# Side-chain changes in a nanobody against a MerR family regulator

The nanobody covers a mostly helical surface, bordered by loops, on a MerR family transcriptional regulator from the Bacteroidota/Chlorobiota group. The patch mixes hydrophobic, small polar and positively charged side chains. All structures and outcomes here are computed rather than measured, so real binding may differ.

Target sequence: MPYKEREISKKYYSIGEVAEKLDLNTSLIRFWESEFEILNPKKNKKGLRKYTQKDIEIIEKIYHLLKKQGFTIDGAKKAFKRKEETDSETFQSQLENIKNRLLEIRKKI

Starting nanobody: EVQLLESGGGEVQPGGSLRLSCAASGFTVGTSVVHWYRQAPGKQREWVSTILSDGFPLYASSVKGRFTISRDNAKNTLYLQMSSLRAEDTAVYYCAKYSEPPDDEKDPVYWGQGTLVTVKP

Numbering is sequential along each chain, not an antibody scheme. Each trial is built on and compared with the running best, initially the starting nanobody.

## Trial 1: Val33His and Thr50Ser

Val33His in CDR1 and Thr50Ser in CDR2 are together predicted to impair binding severely. Beforehand, Val33 rests against target Asn25 and Thr50 grazes target Phe31; afterwards, the nanobody cannot be placed reliably. Histidine may be too bulky here, but the two changes are not tested separately.

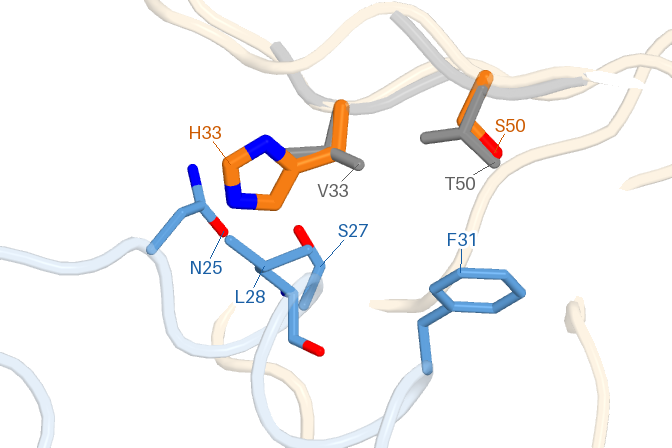
Val33His and Thr50Ser are laid onto the earlier pose near target Asn25 and Phe31, with old side chains gray, new ones orange and target residues blue. In every panel, a dashed line is a polar contact in that particular model; the text goes by what most predictions agree on, which may be fewer bonds.

## Trial 2: Tyr98Trp

With Tyr98Trp in CDR3, computed binding goes up, and this becomes the running best. Tyrosine lies against target Ser27, Arg30 and Phe31 and hydrogen-bonds to Ser34. Tryptophan packs against all four, so its broader ring plausibly outweighs the lost bond.

Elsewhere, binder Ser53 gains a hydrogen bond to target Asn25, and binder Asp107 a salt bridge to target Arg30, while the binder's Pro102 and Asp103 give up some contacts.

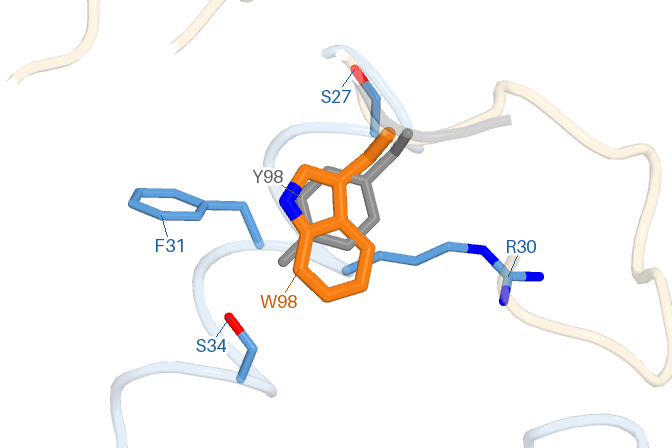
Tyr98Trp is shown with target Ser27, Arg30, Phe31 and Ser34.

## Trial 3: Trp98Pro and Glu100Asp

Combining Trp98Pro with Glu100Asp in CDR3 ranks far worse. In the running best, Trp98 covers the target helix and Glu100 hydrogen-bonds to target Thr26 and Ser27, but the variant has no dependable docked structure. Proline removes the aromatic surface and constrains the backbone, while aspartate shortens the acid's reach. This trial alone cannot divide the blame.

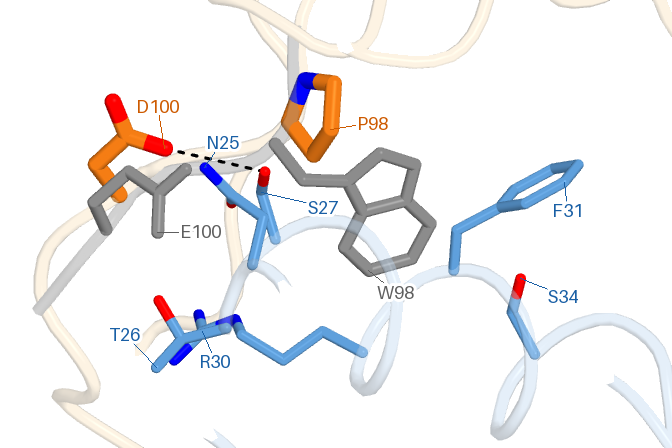
Trp98Pro and Glu100Asp appear beside target Thr26, Ser27, Arg30 and Phe31.

## Trial 4: Trp98Gln

Trp98Gln is predicted to diminish binding sharply. Without the ring that spans target Ser27, Arg30, Phe31 and Ser34, the nanobody's placement becomes uncertain. A smaller, flexible amide probably offers too little surface to this helix face.

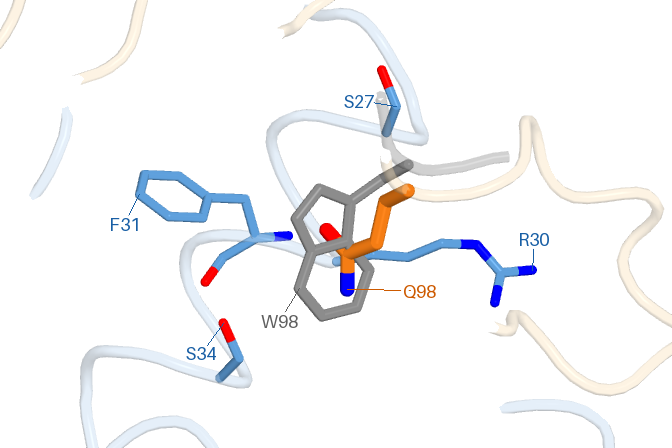
Trp98Gln is drawn with target Ser27, Arg30, Phe31 and Ser34.

## Trial 5: Pro101Asp

Pro101Asp in CDR3 is predicted to improve binding and is carried forward with Trp98. The proline has no consistent target contact, whereas Asp101 hydrogen-bonds through its backbone to target Arg30. Binder Glu100 also gains a backbone hydrogen bond to target Thr26, and binder Glu105 settles against target Leu48.

Because the new hydrogen bonds use the main chain, the benefit may come from releasing proline's restraint on the loop as much as from adding charge.

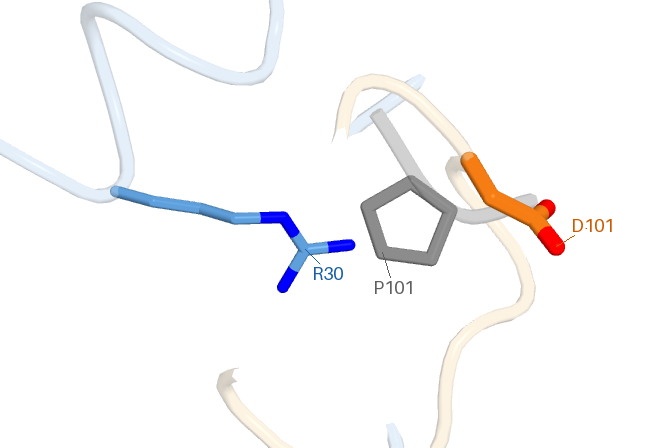
Pro101Asp is shown next to target Arg30.

## Trial 6: Glu105Ser

Glu105Ser in CDR3 leaves computed binding about the same and is not kept. Glutamate lies along Lys46 and Leu48 in a target loop, while the shorter serine meets Gly47 between them. That loop seems to accept either arrangement.

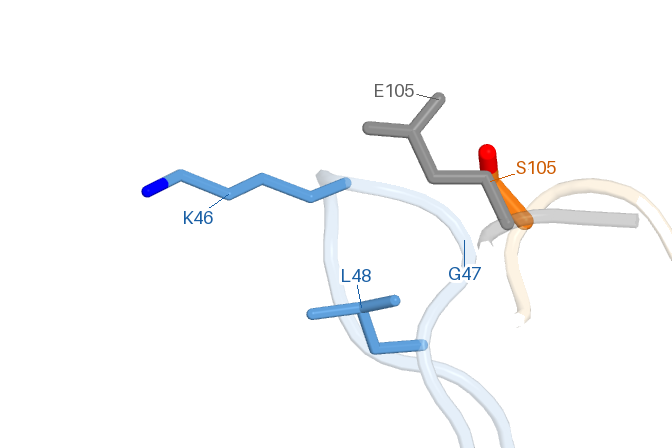
Glu105Ser appears with target Lys46, Gly47 and Leu48.

## Trial 7: Trp98Arg and Asp103Met

The CDR3 pair Trp98Arg and Asp103Met ranks about level with the running best, which stays. Arg98 packs against target Ser27, Arg30 and Phe31 and hydrogen-bonds to Ser34, much as tyrosine does. Met103 leans on target Leu48, which the aspartate only brushes.

Arginine's long chain and flat guanidinium group may stand in for a ring, although a gain from methionine could be masking a loss.

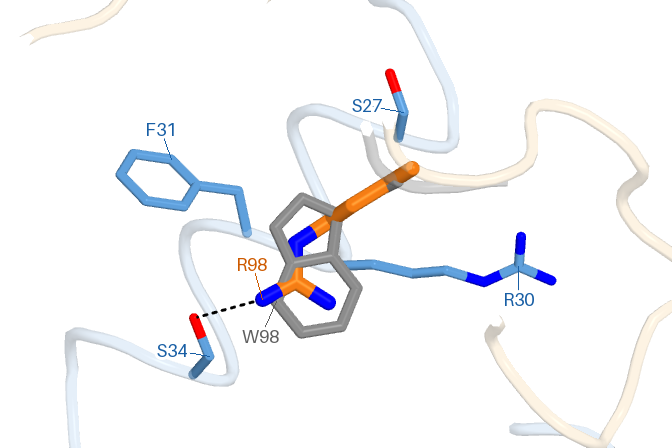
Trp98Arg is shown against target Ser27, Arg30, Phe31 and Ser34.

## Trial 8: Ser99Asp and Asp101Glu

With Ser99Asp and Asp101Glu in CDR3, computed binding goes down steeply. Both original residues hydrogen-bond through their backbones to target Arg30, and neither replacement does. Asp99 only skims target Thr26 and Ser27, and Glu101 finds no stable partner. Extra negative charge near an arginine apparently cannot compensate for a loop that no longer presents its backbone to it.

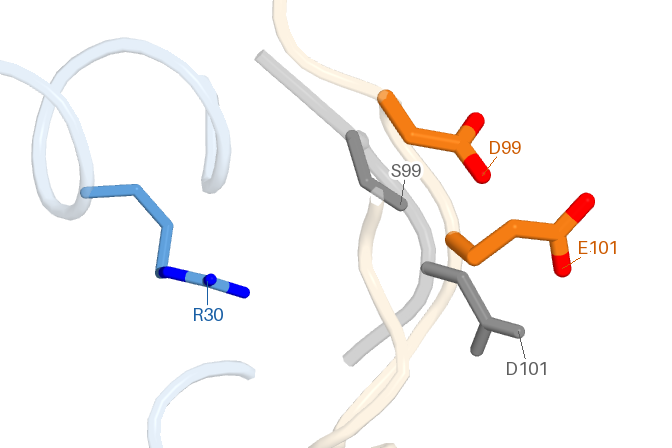
Ser99Asp and Asp101Glu are drawn with target Arg30.

## Trial 9: Phe56Arg and Asp107Asn

Phe56Arg in CDR2 plus Asp107Asn in CDR3 is predicted to impair binding. Asp107 forms salt bridges with target Arg30, Lys43 and Arg49. Neutral asparagine still touches both arginines and hydrogen-bonds to Arg30, but cannot pair charges. Arg56 stays against target Lys67, bringing like charges together.

Binder Leu58 also leaves target Leu66, and binder Glu100 loses some hydrogen bonds. Either change could be responsible, since both make the binder more positive opposite basic residues.

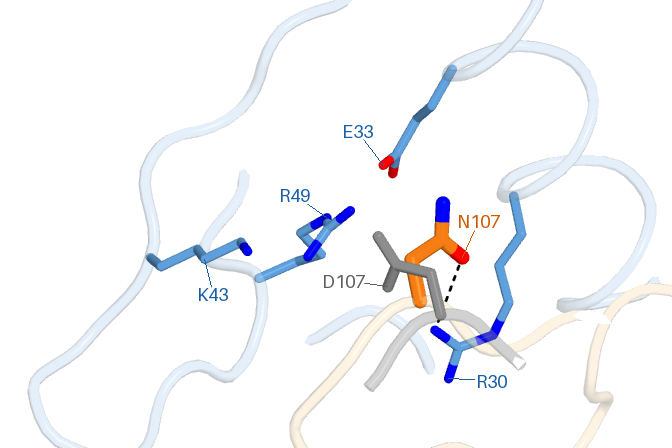
Asp107Asn is shown among target Arg30, Glu33, Lys43 and Arg49.

## Trial 10: His35Phe

His35Phe in CDR1 ranks worse. Both rings contact target Phe31, and binder Lys64 even gains a hydrogen bond to the backbone of target Gly70. The contacts do not explain the decline; histidine's smaller size or polarity may simply fit better.

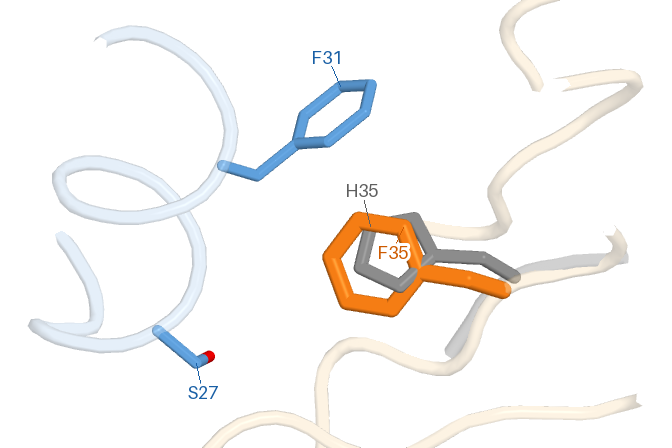
His35Phe appears beside target Ser27 and Phe31.

## Trial 11: Lys106Asn

Lys106Asn in CDR3 makes little difference to computed binding and is not adopted. Neither side chain holds a lasting contact with the target, which probably explains the tolerance. Elsewhere, binder Glu105 shifts from target Leu48 to Gly47, and binder Ser61 gains a hydrogen bond to target Thr72.

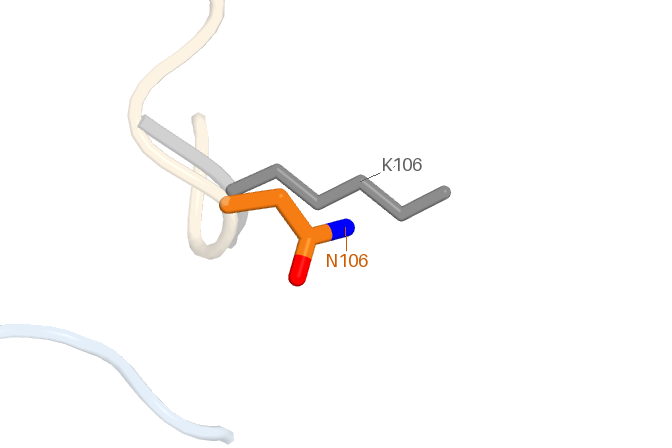
Lys106Asn is shown with no target residue near enough to draw.

## Trial 12: Glu100Leu

Glu100Leu is predicted to diminish binding greatly. Glu100 makes a web of hydrogen bonds with target Asn25, Thr26 and Ser27, including the backbones of the last two. These lie at the start of a helix, where exposed amide groups generally welcome a carboxylate. Leucine's side chain cannot accept such bonds, a likely reason why no convincing complex emerges.

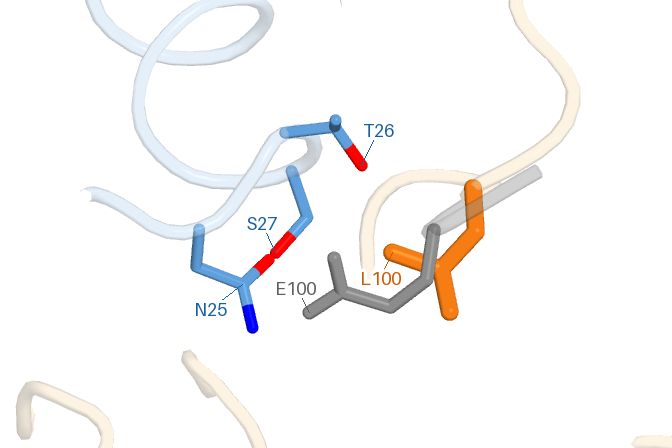
Glu100Leu is drawn with target Asn25, Thr26 and Ser27.

## Trial 13: Asp54Glu and Trp98Gln

When Asp54Glu in CDR2 accompanies Trp98Gln, computed binding goes down. The longer acid preserves the salt bridge to target Lys67. Gln98 still meets target Ser27, Arg30 and Phe31 but loses Ser34.

Trial 4 makes glutamine the likelier cause. The milder drop here might reflect support from binder Asp101, though Glu54 also distinguishes the two variants.

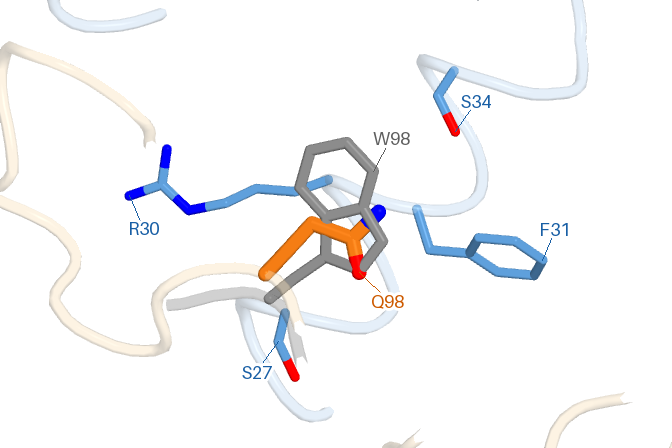
Trp98Gln appears with target Ser27, Arg30, Phe31 and Ser34.

## Trial 14: Tyr59Gln and Asp103Leu

Tyr59Gln in CDR2 with Asp103Leu ranks about the same, so neither is retained. Glutamine gives up tyrosine's glancing contact with target Thr72, and leucine, like aspartate, only grazes target Leu48. Both positions appear peripheral.

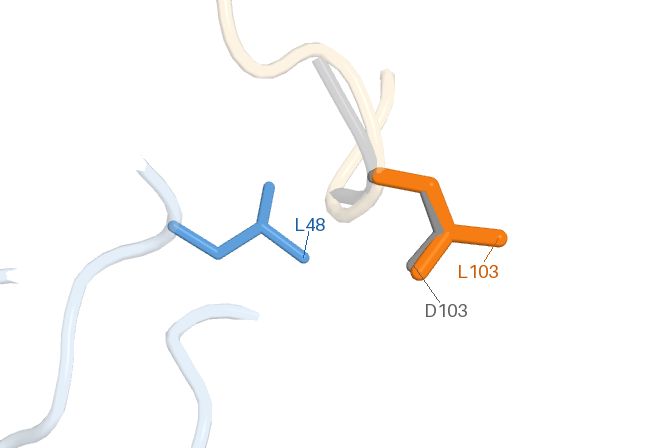
Asp103Leu is shown near target Leu48.

## Trial 15: Phe56His

Phe56His is predicted to impair binding. Either ring sits against target Lys67, so the contact partner gives no explanation. The more hydrophobic phenylalanine may cover the lysine's hydrocarbon stem better, which would also fit the result with arginine in trial 9.

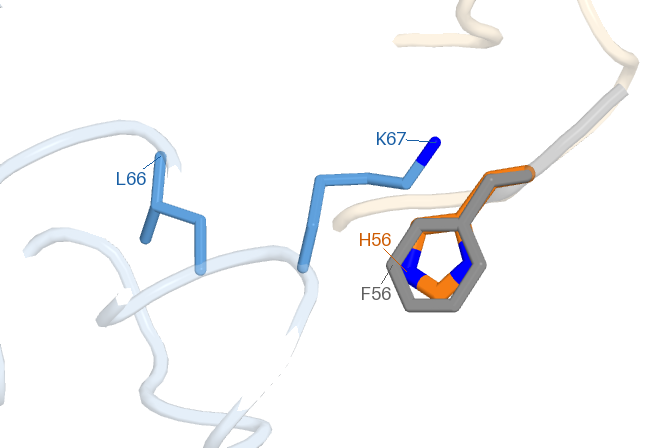
Phe56His is drawn beside target Leu66 and Lys67.

## Trial 16: His35Val and Pro102Leu

His35Val together with Pro102Leu in CDR3 ranks far worse. Valine still contacts target Phe31, and leucine, like proline, only skims target Ile15, Gly16 and Leu48.

The surrounding interface shifts, however. Binder Val33 leaves target Asn25, and binder Glu100 loses hydrogen bonds to target Thr26. New contacts, including a hydrogen bond from binder Tyr37 to target Glu35, apparently fail to compensate. Either change could drive this rearrangement.

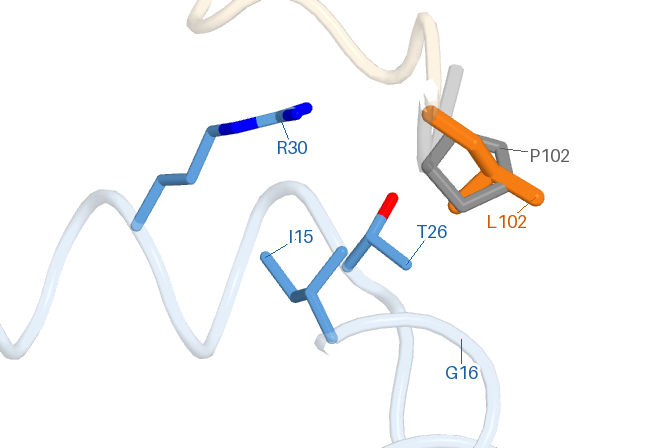
Pro102Leu appears with target Ile15, Gly16, Thr26 and Arg30.

## Trial 17: Trp98Phe and Glu100Asp

Trp98Phe with Glu100Asp is predicted to boost binding, and both join Asp101 in the running best. Phenylalanine retains tryptophan's contacts with target Ser27, Arg30, Phe31 and Ser34. Asp100 no longer bonds to target Asn25 but still holds Thr26 and Ser27, and binder Asp107 adds packing against target Arg30.

Aspartate often caps the start of a helix, and the two smaller residues may fit more snugly, but neither can be credited alone. The result also points to proline as the likelier problem in trial 3.

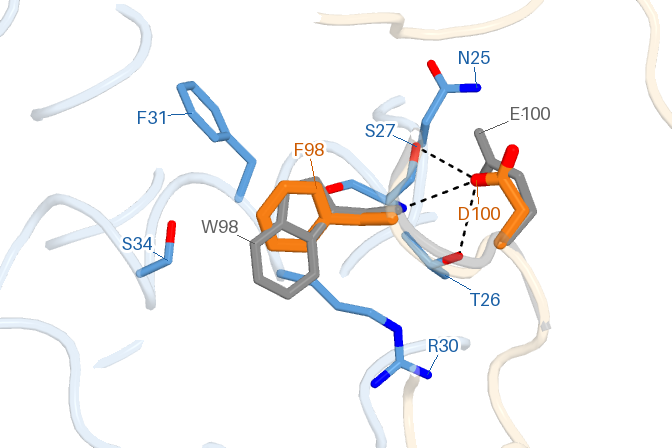
Trp98Phe and Glu100Asp are shown with target Asn25, Thr26, Ser27, Arg30, Phe31 and Ser34.

## Trial 18: Leu58Phe and Glu105Asp

With Leu58Phe in CDR2 and Glu105Asp, computed binding goes down. Phe58 keeps target Leu66 and also reaches Lys67, while Asp105 keeps target Leu48 and adds Gly47. These extra contacts do not account for the decline, although binder Asp107 loses its packing against target Arg30, which may contribute.

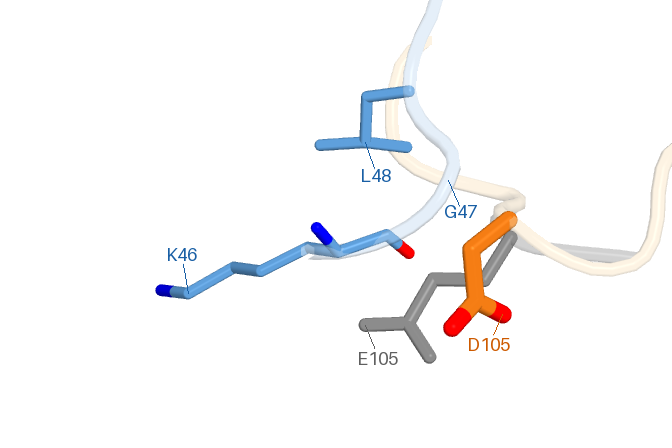
Glu105Asp is drawn next to target Lys46, Gly47 and Leu48.

## Trial 19: Phe98Asn

Phe98Asn ranks far worse. The ring covering target Ser27, Arg30, Phe31 and Ser34 gives way to a short amide, and the complex can no longer be modelled with confidence. As with glutamine, insufficient packing surface is the probable cause.

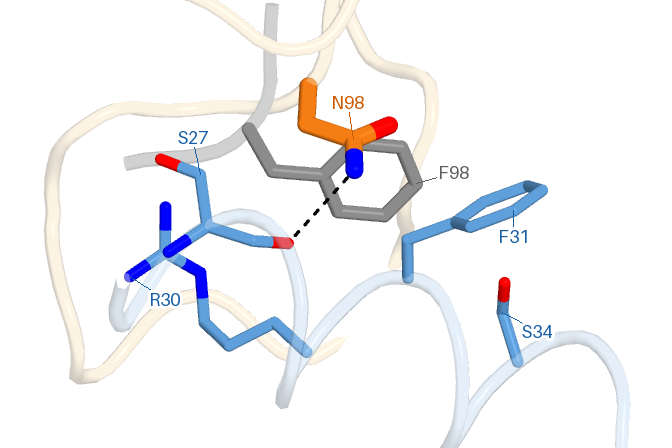
Phe98Asn appears against target Ser27, Arg30, Phe31 and Ser34.

## What this target wants from a binder

The best design overall comes from trial 17. It carries Tyr98Phe, Glu100Asp and Pro101Asp relative to the start, ranks far better than that nanobody, and has a confidently predicted interface.

Final sequence: EVQLLESGGGEVQPGGSLRLSCAASGFTVGTSVVHWYRQAPGKQREWVSTILSDGFPLYASSVKGRFTISRDNAKNTLYLQMSSLRAEDTAVYYCAKFSDDPDDEKDPVYWGQGTLVTVKP

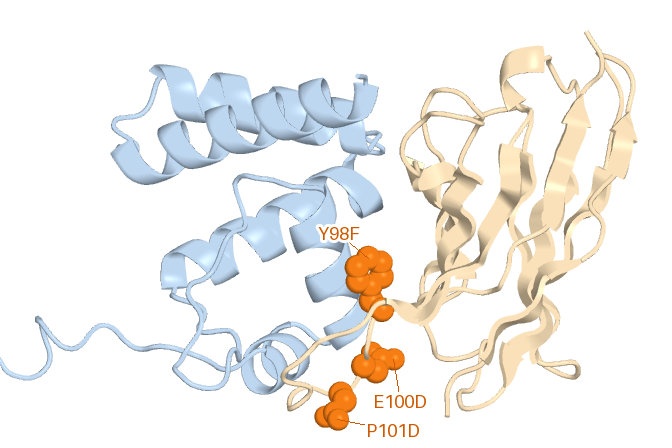
The whole final complex is shown with the target pale blue, the binder pale orange and side chains that differ from the start as orange spheres.

The predictions favor a broad, flat side chain at binder position 98, covering the target helix from Ser27 to Ser34. Phenylalanine and tryptophan both serve, and arginine is tolerated in one paired change. Position 100 suits an acid that hydrogen-bonds to target Thr26 and Ser27. Target Arg30 is held by the backbones of binder Ser99 and Asp101 and by binder Asp107, which also pairs with target Arg49.

Outside CDR3, the favored design keeps binder His35 and Trp47 against target Phe31, and binder Val33 and Ser53 at target Asn25. The binder's Leu52, Phe56 and Leu58 supply hydrophobic cover around target Leu66 and Lys67, with binder Asp54 answering the lysine's charge. Binder positions 59, 103, 105 and 106 look more forgiving.

The predictions argue against amides or proline at binder position 98, leucine at 100, phenylalanine at 35 and more polar replacements for Phe56. Less certainly, because the evidence comes from paired changes, they also disfavor neutralizing Asp107 or disturbing the CDR3 backbone around target Arg30.